The target, a DUF1883 domain-containing protein from Gammaproteobacteria, had this sequence: MKFTHYDLGILIKNQVVEVSLSGNAANVYLMESRHFQEYKKARKRFGIGGLMMHTPVRLIVPHSGHWLVTLDFGGFIGKVDSNVKVYPANTSIEL

The starting binder was an antibody Fv: VH: QVQLQQSGPGLVKPSQTLSLTCTVAGGFVSGLNSYWSWIRQPAGKGLEWIGRINFFEIINYNPSLKSRVTISVDTSKNQFSLRLSSVTAEDTAVYYCARRRAKQSPSDENKEVWGKGTTVTVSS VL: AIRMTQSPSSLSASVGDRVTITCQASQDTDGAINWYQQKPGKAPKLLIYVHDELFTGVPSRFSGSGFGTDFTFTISSLQPEDIATYYCQQESVDSVTFGQGTKLEIK

Predicted complex (target, then binder):
């Protein structure tokens, strides 16, 4: 299964990860680097996220750690253009 | 392309404060998805991480240096800086600044840029 | 803080050889393992990030692997331009730690 990833490095609790999508819906997850290895091997999606149909998606960092965003189509062929931005803790961004 | 221009004195007397500055050209020190680091290397020895500051002023320091080090950002001058207090001969090294930026889209690329290094000698 | 023990300290190999360098973390970490190349008189360059991901523009002969506390860096076929010192790096929430380096020379 093909996927896209964004290595965001070290983030702290309550930082906001904003993911914008254009195109098909995608599985969007915010996961720790250790879980990224399991995602690549066994497609386990440990983290925060799900199938996203509405954009932008805002994911709140639950604790300090090394975080990545992953996007995939669950084995289906799809097309999505994506953008990932990271904002300060407790940033209020309204749609 | 982003470039990092290092400045600061090459010679510092013992017990004084070492002050180094890294100026960002072709980009912004306040840019999203960026991490700004200081690393040093004594002659003929390995790399030692000093600390980092991210785009939200979250700072982490090497525990062995934490009591003597300050990293700061000046957005008006587009710079980030290192201050290391109470220096001794053991602080003699080449000092590097570095920037790592995560890509923001699939057509973007992850970037990592290092300054050329500043040789700092601590001597009477 | 997590210590990174890198081996060997130095290594001689011939062009075309497979080269392997290892790093051991003092404890299991939730952070990332990165690999850097440093040529004499130059700043280090990132080759591998997050254990096994190839950084942009890095030739595919470079690779990383490992989990837990044991990590490996491999050059599948050594080239003359690969003469350098190589460092592993552990990156975590609290700190960043480099291994002591491996100096790679051509026989």
């Amino acid at each position: 299964m093909k996927f896209t990833h964004y290595d965001l490095g070290i983030l702290i609790k309550n930082q906001v990860v904003e993911v914008s999508l254009s195109g098909n819906a995608a599985n969007v997850y915010l996961m720790e680097s250790r879980h990224f290895q399991e995602y690549k091997k066994a497609r386990k999606r440990f983290g925060i996220g799900g199938l996203m149909m509405h954009t932008p998606v805002r994911l709140i960092v639950p604790h300090s750690g090394h975080w990545l965003v992953t996007l995939d189509f669950g084995g289906f062929i799809g097309k999505v253009d994506s953008n990932v931005k990271v904002y300060p803790a407790n940033t209020s961004i309204e749609l | 392309q982003v470039q990092l221009q290092q400045s600061g004195p090459g010679l510092v007397k013992p017990s004084q404060t070492l002050s180094l500055t890294c100026t960002v050209a072709g980009g912004f020190v306040s840019g999203l998805n960026s991490y700004w680091s200081w690393i040093r290397q004594p002659a003929g020895k390995g790399l030692e991480w000093i600390g980092r500051i991210n785009f939200f002023e979250i700072i982490n320091y090497n525990p062995s240096l934490k009591s003597r080090v300050t990293i700061s950002v000046d957005t008006s001058k587009n710079q980030f800086s290192l201050r290391l207090s109470s220096v001794t001969a053991e602080d003699t090294a080449v000092y590097y600044c570095a920037r790592r930026r995560a890509k923001q889209s699939p057509s973007d690329e992850n970037k990592e840029v290092w300054g050329k290094g500043t040789t700092v000698t601590v001597s009477s | 803080a997590i210590r990174m023990t890198q081996s060997p300290s130095s290594l001689s190999a011939s062009v075309g050889d497979r080269v392997t360098i290892t790093c051991q973390a003092s404890q299991d970490t939730d952070g990332a393992i990165n690999w850097y190349q440093q040529k004499p008189g130059k700043a280090p360059k990132l080759l591998i990030y997050v254990h096994d991901e190839l950084f942009t523009g890095v030739p595919s002969r470079f690779s990383g692997s490992g989990f837990g506390t044991d990590f490996t860096f491999t050059i599948s076929s050594l080239q003359p331009e690969d003469i350098a010192t190589y460092y592993c790096q552990q990156e975590s929430v609290d700190s960043v730690t480099f291994g002591q380096g491996t100096k790679l020379e051509i026989k």

The site covered target strands carrying H5 to I10, H66 and S82 to Y87, neighbouring loops, and a helical stretch from S33 to K40. Binder residues are prefixed H: (heavy) or L: (light), target residues have no prefix, and numbering runs sequentially along each chain. All structures and binding changes came from computer prediction, with nothing measured in the lab. Each candidate was built on and compared with the reference, the best design so far.

The first candidate combined H:K103->L and H:Q104->S in CDR-H3. The lysine had packed against Y6, and the glutamine's backbone had hydrogen-bonded to N83 and V84. Predicted affinity decreased. Leucine reached Y6, L8 and V84, but serine paired with the backbone of D7 instead, and CDR-H2 lost I10 and I12. The loop's shift may have cost more than the added packing supplied.

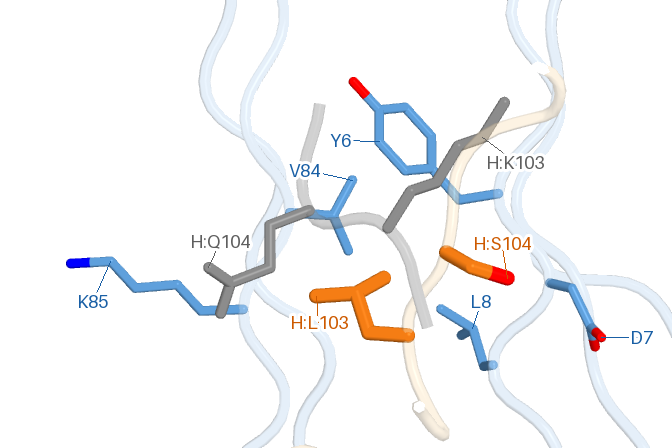
H:K103->L and H:Q104->S near Y6, D7 and V84, with the old binder laid onto the new pose (old side chains gray, new orange, target blue). Dashes in these pictures mark polar contacts in a single prediction; the description keeps to bonds found in a majority of the models.

Next came H:F56->L, at a position without steady contact, and L:V50->I, where valine lay against D7 and F36 and bonded to Q37 through its backbone. The candidate came out far behind in the prediction. It had no reliable pose; the longer isoleucine may have crowded a snug spot.

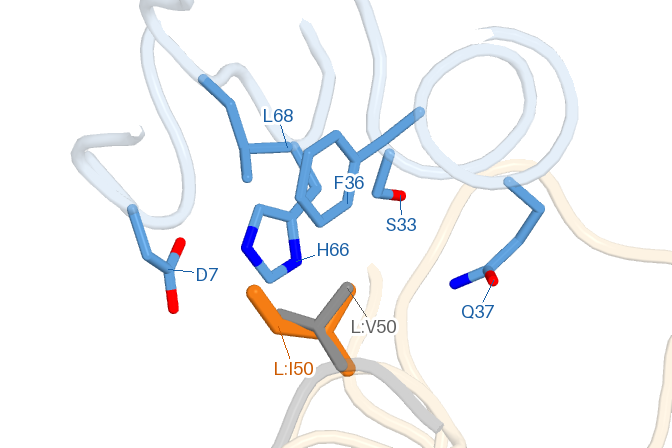
L:V50->I among D7, F36 and Q37.

H:S105->N changed a serine that grazed Y6, S82 and N83, while L:E53->Y changed a glutamate that packed on H5 and F36 and formed a salt bridge with K40. By the model, this pair was much less likely to bind. No dependable complex emerged, perhaps because tyrosine cannot balance the charge of K40.

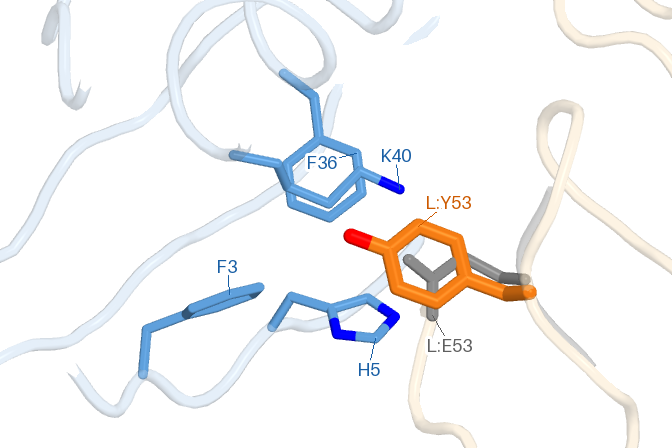
L:E53->Y near H5, F36 and K40, laid onto the earlier pose.

L:E53->N altered the same glutamate, together with L:Y49->H at a framework tyrosine that hydrogen-bonded to H5 and rested on D7. The prediction put this candidate behind. Histidine bonded to D7 rather than H5, and the shorter, neutral asparagine only brushed its neighbours. Either lost polar link could have been responsible.

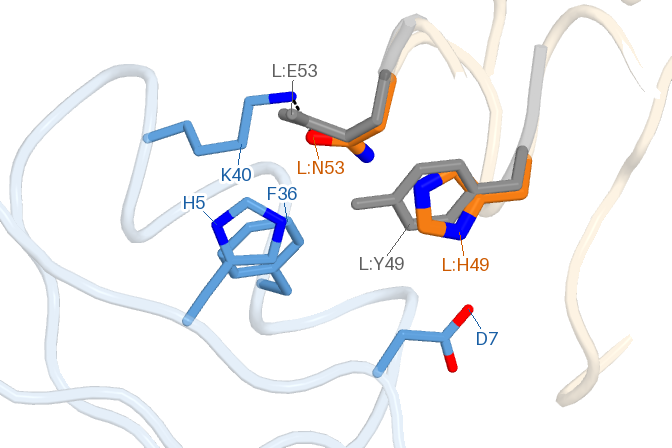
L:Y49->H and L:E53->N beside H5, D7, F36 and K40.

Another candidate replaced that tyrosine through L:Y49->N and added L:A32->N, where alanine sat against H66. Predicted affinity fell steeply. The model found no convincing pose. Asparagine may have been too short to reach H5 from position 49, or too bulky at position 32.

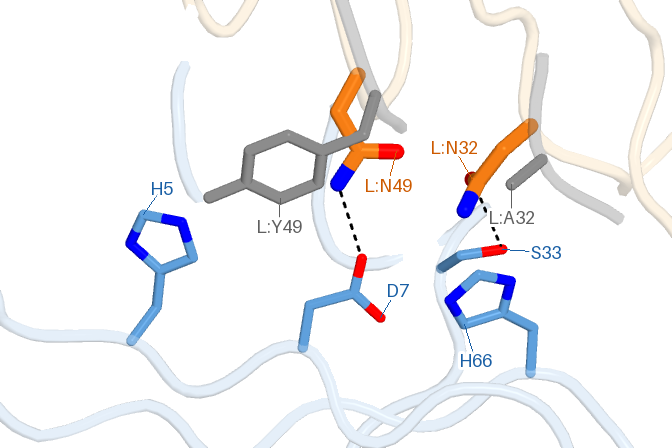
L:A32->N and L:Y49->N with H5, D7 and H66.

L:Y49->F removed the tyrosine's hydroxyl, and L:D52->S replaced an aspartate salt-bridged to K40. The result was less likely to bind, by the model. Phenylalanine stayed on D7 but could not bond to H5, although L:E53 took up that role. Serine hydrogen-bonded to Q37 and K40, possibly a poor exchange for a charge pair.

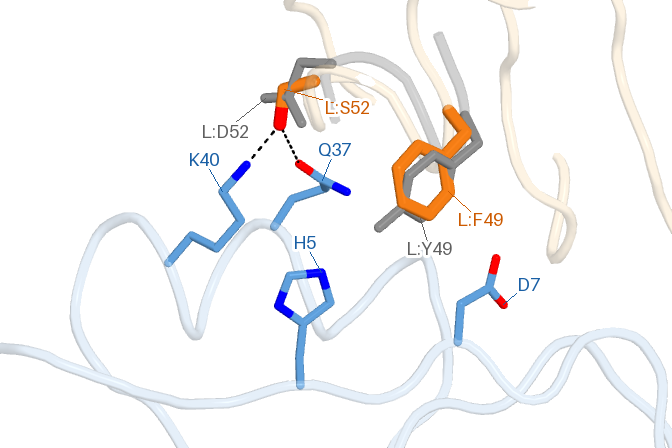
L:Y49->F and L:D52->S near H5, D7, Q37 and K40.

H:R52->T, at an arginine lying against I10, was paired with L:D52->Y at the same K40-facing aspartate. This candidate trailed far behind in the prediction. With no trustworthy pose, the cause was uncertain, but it removed both an acid from K40 and a long side chain from I10.

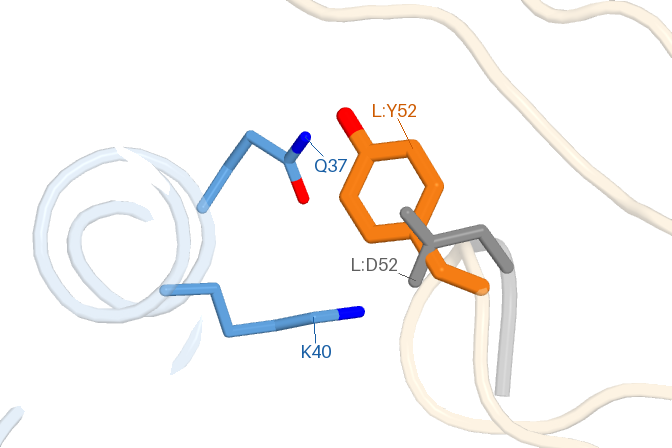
L:D52->Y beside Q37 and K40.

H:R52->Y revisited the arginine on I10, alongside H:F55->L, whose phenylalanine just brushed V86. Predicted affinity increased, and both replacements entered the reference. Tyrosine kept the I10 contact, while leucine made no steady contact. An uncharged ring plausibly suited the hydrophobic isoleucine better than arginine, though neither replacement was tested alone.

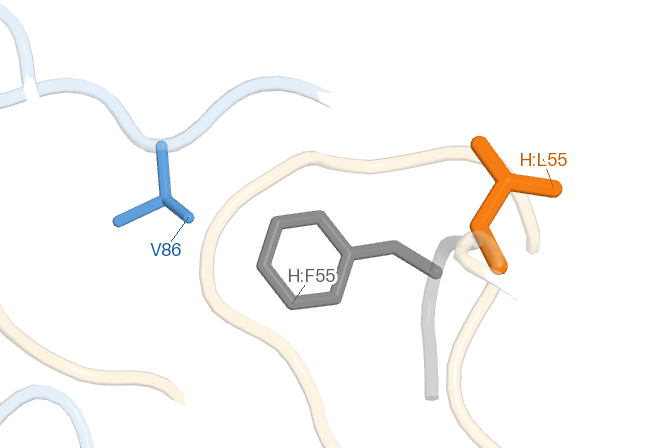
H:F55->L near V86.

H:Q104->V changed the residue whose backbone bonded to N83 and V84, and L:A32->P changed the alanine against H66. Modelled affinity went down. Valine kept the V84 pairing but lost N83, proline touched S33 and H66, and CDR-H1 lost contacts along V84 to V86. Both new residues restrict the backbone, which may have disturbed the loops' fit.

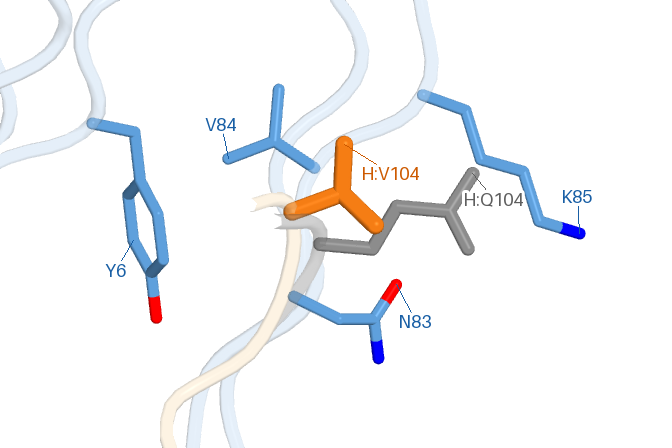
H:Q104->V next to N83 and V84.

H:Y52->W enlarged the ring on I10, and H:S105->R lengthened the serine at the edge of Y6, S82 and N83. The candidate came out behind in the prediction. Tryptophan still met I10 and arginine packed on N83, but H:Y35 lost its contact with G9. These small changes did not clearly explain the decrease.

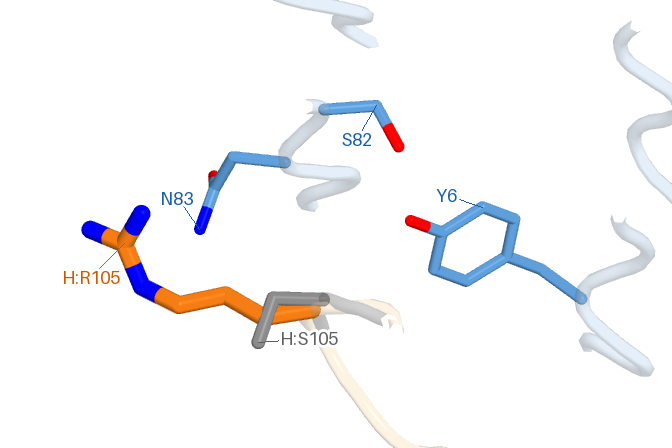
H:S105->R near Y6, S82 and N83.

H:N33->G removed a side chain that hydrogen-bonded to the backbone of V84 and V86, while L:Y49->E replaced the tyrosine on H5 and D7. By the model, the pair was more likely to bind, and it became the reference. Glycine barely met V86. Glutamate preserved the H5 bond, unlike histidine or phenylalanine, but brought negative charge close to D7. H:R100 formed a salt bridge with D7, perhaps offsetting that repulsion, and the backbone of H:K103 paired with D7 instead of H5. H:L32 also moved onto P88, so the gain may have reflected loops settling differently.

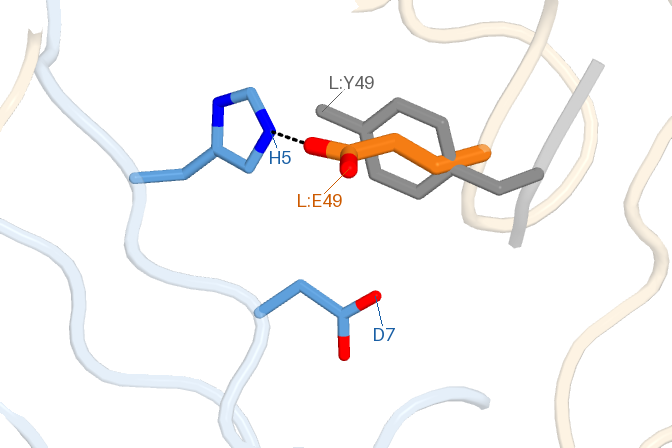
L:Y49->E beside H5 and D7.

H:L32->N replaced a leucine lying on Y87 and P88, and H:K103->I replaced the lysine that touched Y6 and paired with D7. Predicted affinity dropped sharply. Asparagine bonded to the V86 backbone, and isoleucine turned to L8, V84 and V86. The CDR-H3 backbone bonds to D7 and V84 vanished, as did the contacts of H:Y52 with I10 and L:E49 with H5. As with leucine earlier, a hydrophobic residue at 103 may have drawn the loop out of place.

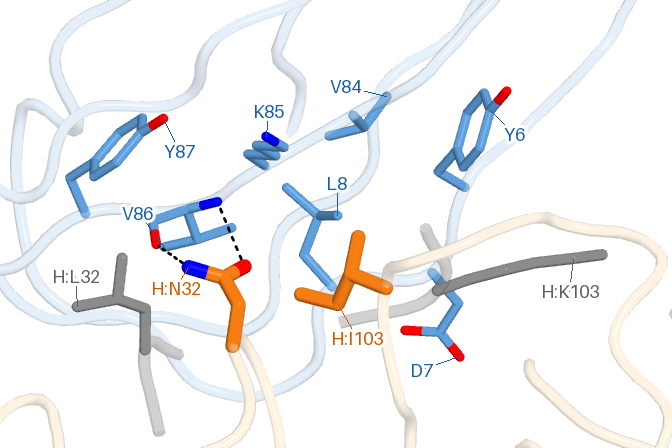
H:L32->N and H:K103->I among Y6, L8, V84, V86 and Y87.

H:K103->I was then combined with H:E57->Q, at a glutamate that only skimmed I12. The model rated this candidate far less likely to bind. It gave no reliable pose. Since H:E57 had touched so little, the lysine's replacement was the likelier cause.

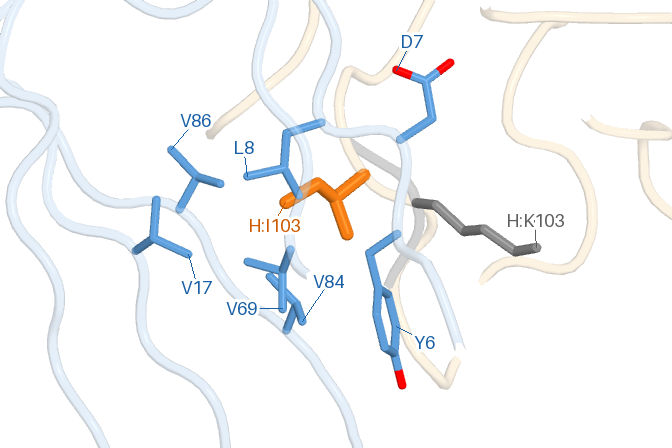
H:K103->I near Y6, D7, L8 and V84, laid onto the earlier pose.

L:A32->P returned to the alanine on H66, this time with L:S92->T at a serine grazing I10. A large decrease in predicted affinity followed. Both positions kept their contacts, yet H:Y35 and H:Y52 no longer packed on I10, and H:L32 left P88. Light-chain replacements had apparently shifted the heavy chain's seating.

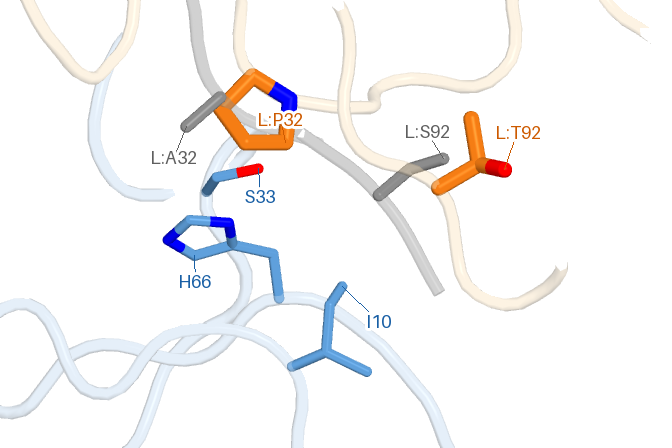
L:A32->P and L:S92->T with I10, S33 and H66.

H:Y35->F changed a tyrosine that packed on I10 and hydrogen-bonded to its backbone, and L:E53->W changed the glutamate by H5, F36 and K40. The pair finished far behind in the prediction. The pose was unreliable, but neither the hydroxyl bond nor the salt bridge could have survived, which may account for the loss.

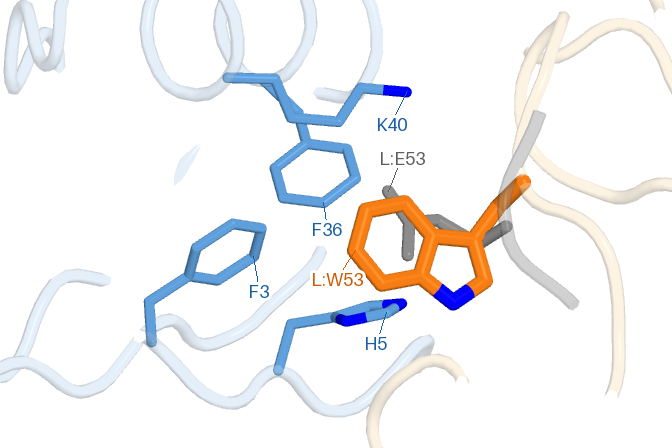
L:E53->W near H5, F36 and K40.

H:I58->N replaced the isoleucine against I12, and H:R100->M replaced the arginine salt-bridged to D7. Computed affinity decreased greatly. No credible complex formed. Asparagine is a poor partner for a hydrophobic surface, and methionine would have left less positive charge to balance D7 and L:E49; either could have mattered.

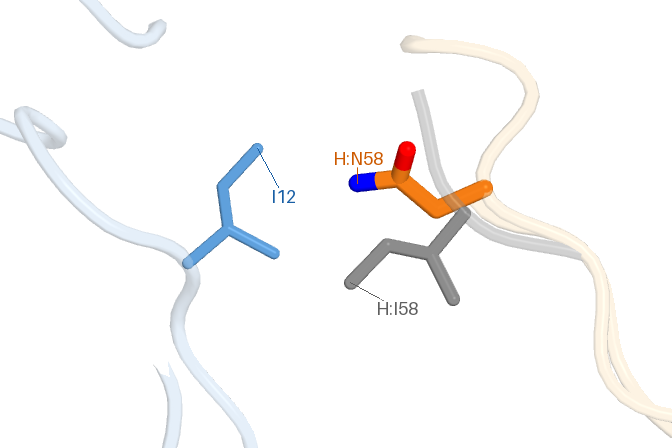
H:I58->N beside I12, laid onto the earlier pose.

H:Y35->V shortened the tyrosine on I10, while H:S105->W enlarged the serine bordering Y6 and S82. This candidate was much less likely to bind, by the model. Its pose was also uncertain. Valine could not supply the hydroxyl bond, and tryptophan may have found too little room.

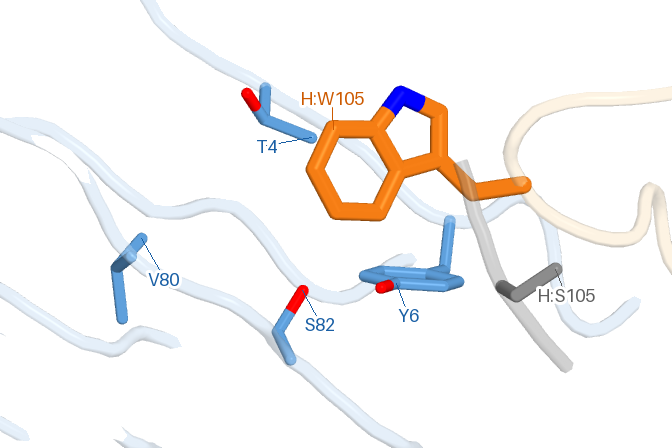
H:S105->W near T4, Y6 and S82.

The best design overall carried H:N33->G, H:R52->Y, H:F55->L and L:Y49->E. It came out far ahead of the start in the prediction, with a confidently modelled interface: VH: QVQLQQSGPGLVKPSQTLSLTCTVAGGFVSGLGSYWSWIRQPAGKGLEWIGYINLFEIINYNPSLKSRVTISVDTSKNQFSLRLSSVTAEDTAVYYCARRRAKQSPSDENKEVWGKGTTVTVSS VL: AIRMTQSPSSLSASVGDRVTITCQASQDTDGAINWYQQKPGKAPKLLIEVHDELFTGVPSRFSGSGFGTDFTFTISSLQPEDIATYYCQQESVDSVTFGQGTKLEIK

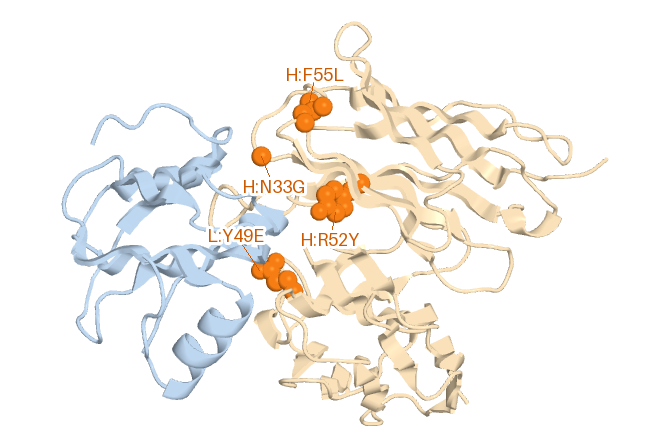
The final complex, with the target pale blue, the binder pale orange and side chains that differ from the start as orange spheres.

Because replacements came in pairs, the lessons for single positions remain inferences. On the heavy chain, the predictions favor tyrosines at H:35 and H:52 against I10, and hydrophobic side chains at H:58 and H:32 against I12 and P88. They favor keeping H:K103 and H:Q104, whose backbones paired with D7 and V84, and positive charge facing D7 from H:R100 and H:K111. Glycine was acceptable at H:33.

On the light chain, the predictions favor acids at L:52 and L:53 for K40, a side chain at L:49 that can hydrogen-bond to H5, valine at L:50 against F36, and alanine at L:32 against H66. They argue against uncharged replacements facing K40, aliphatic residues at H:103, anything larger than serine at H:105, and proline at L:32.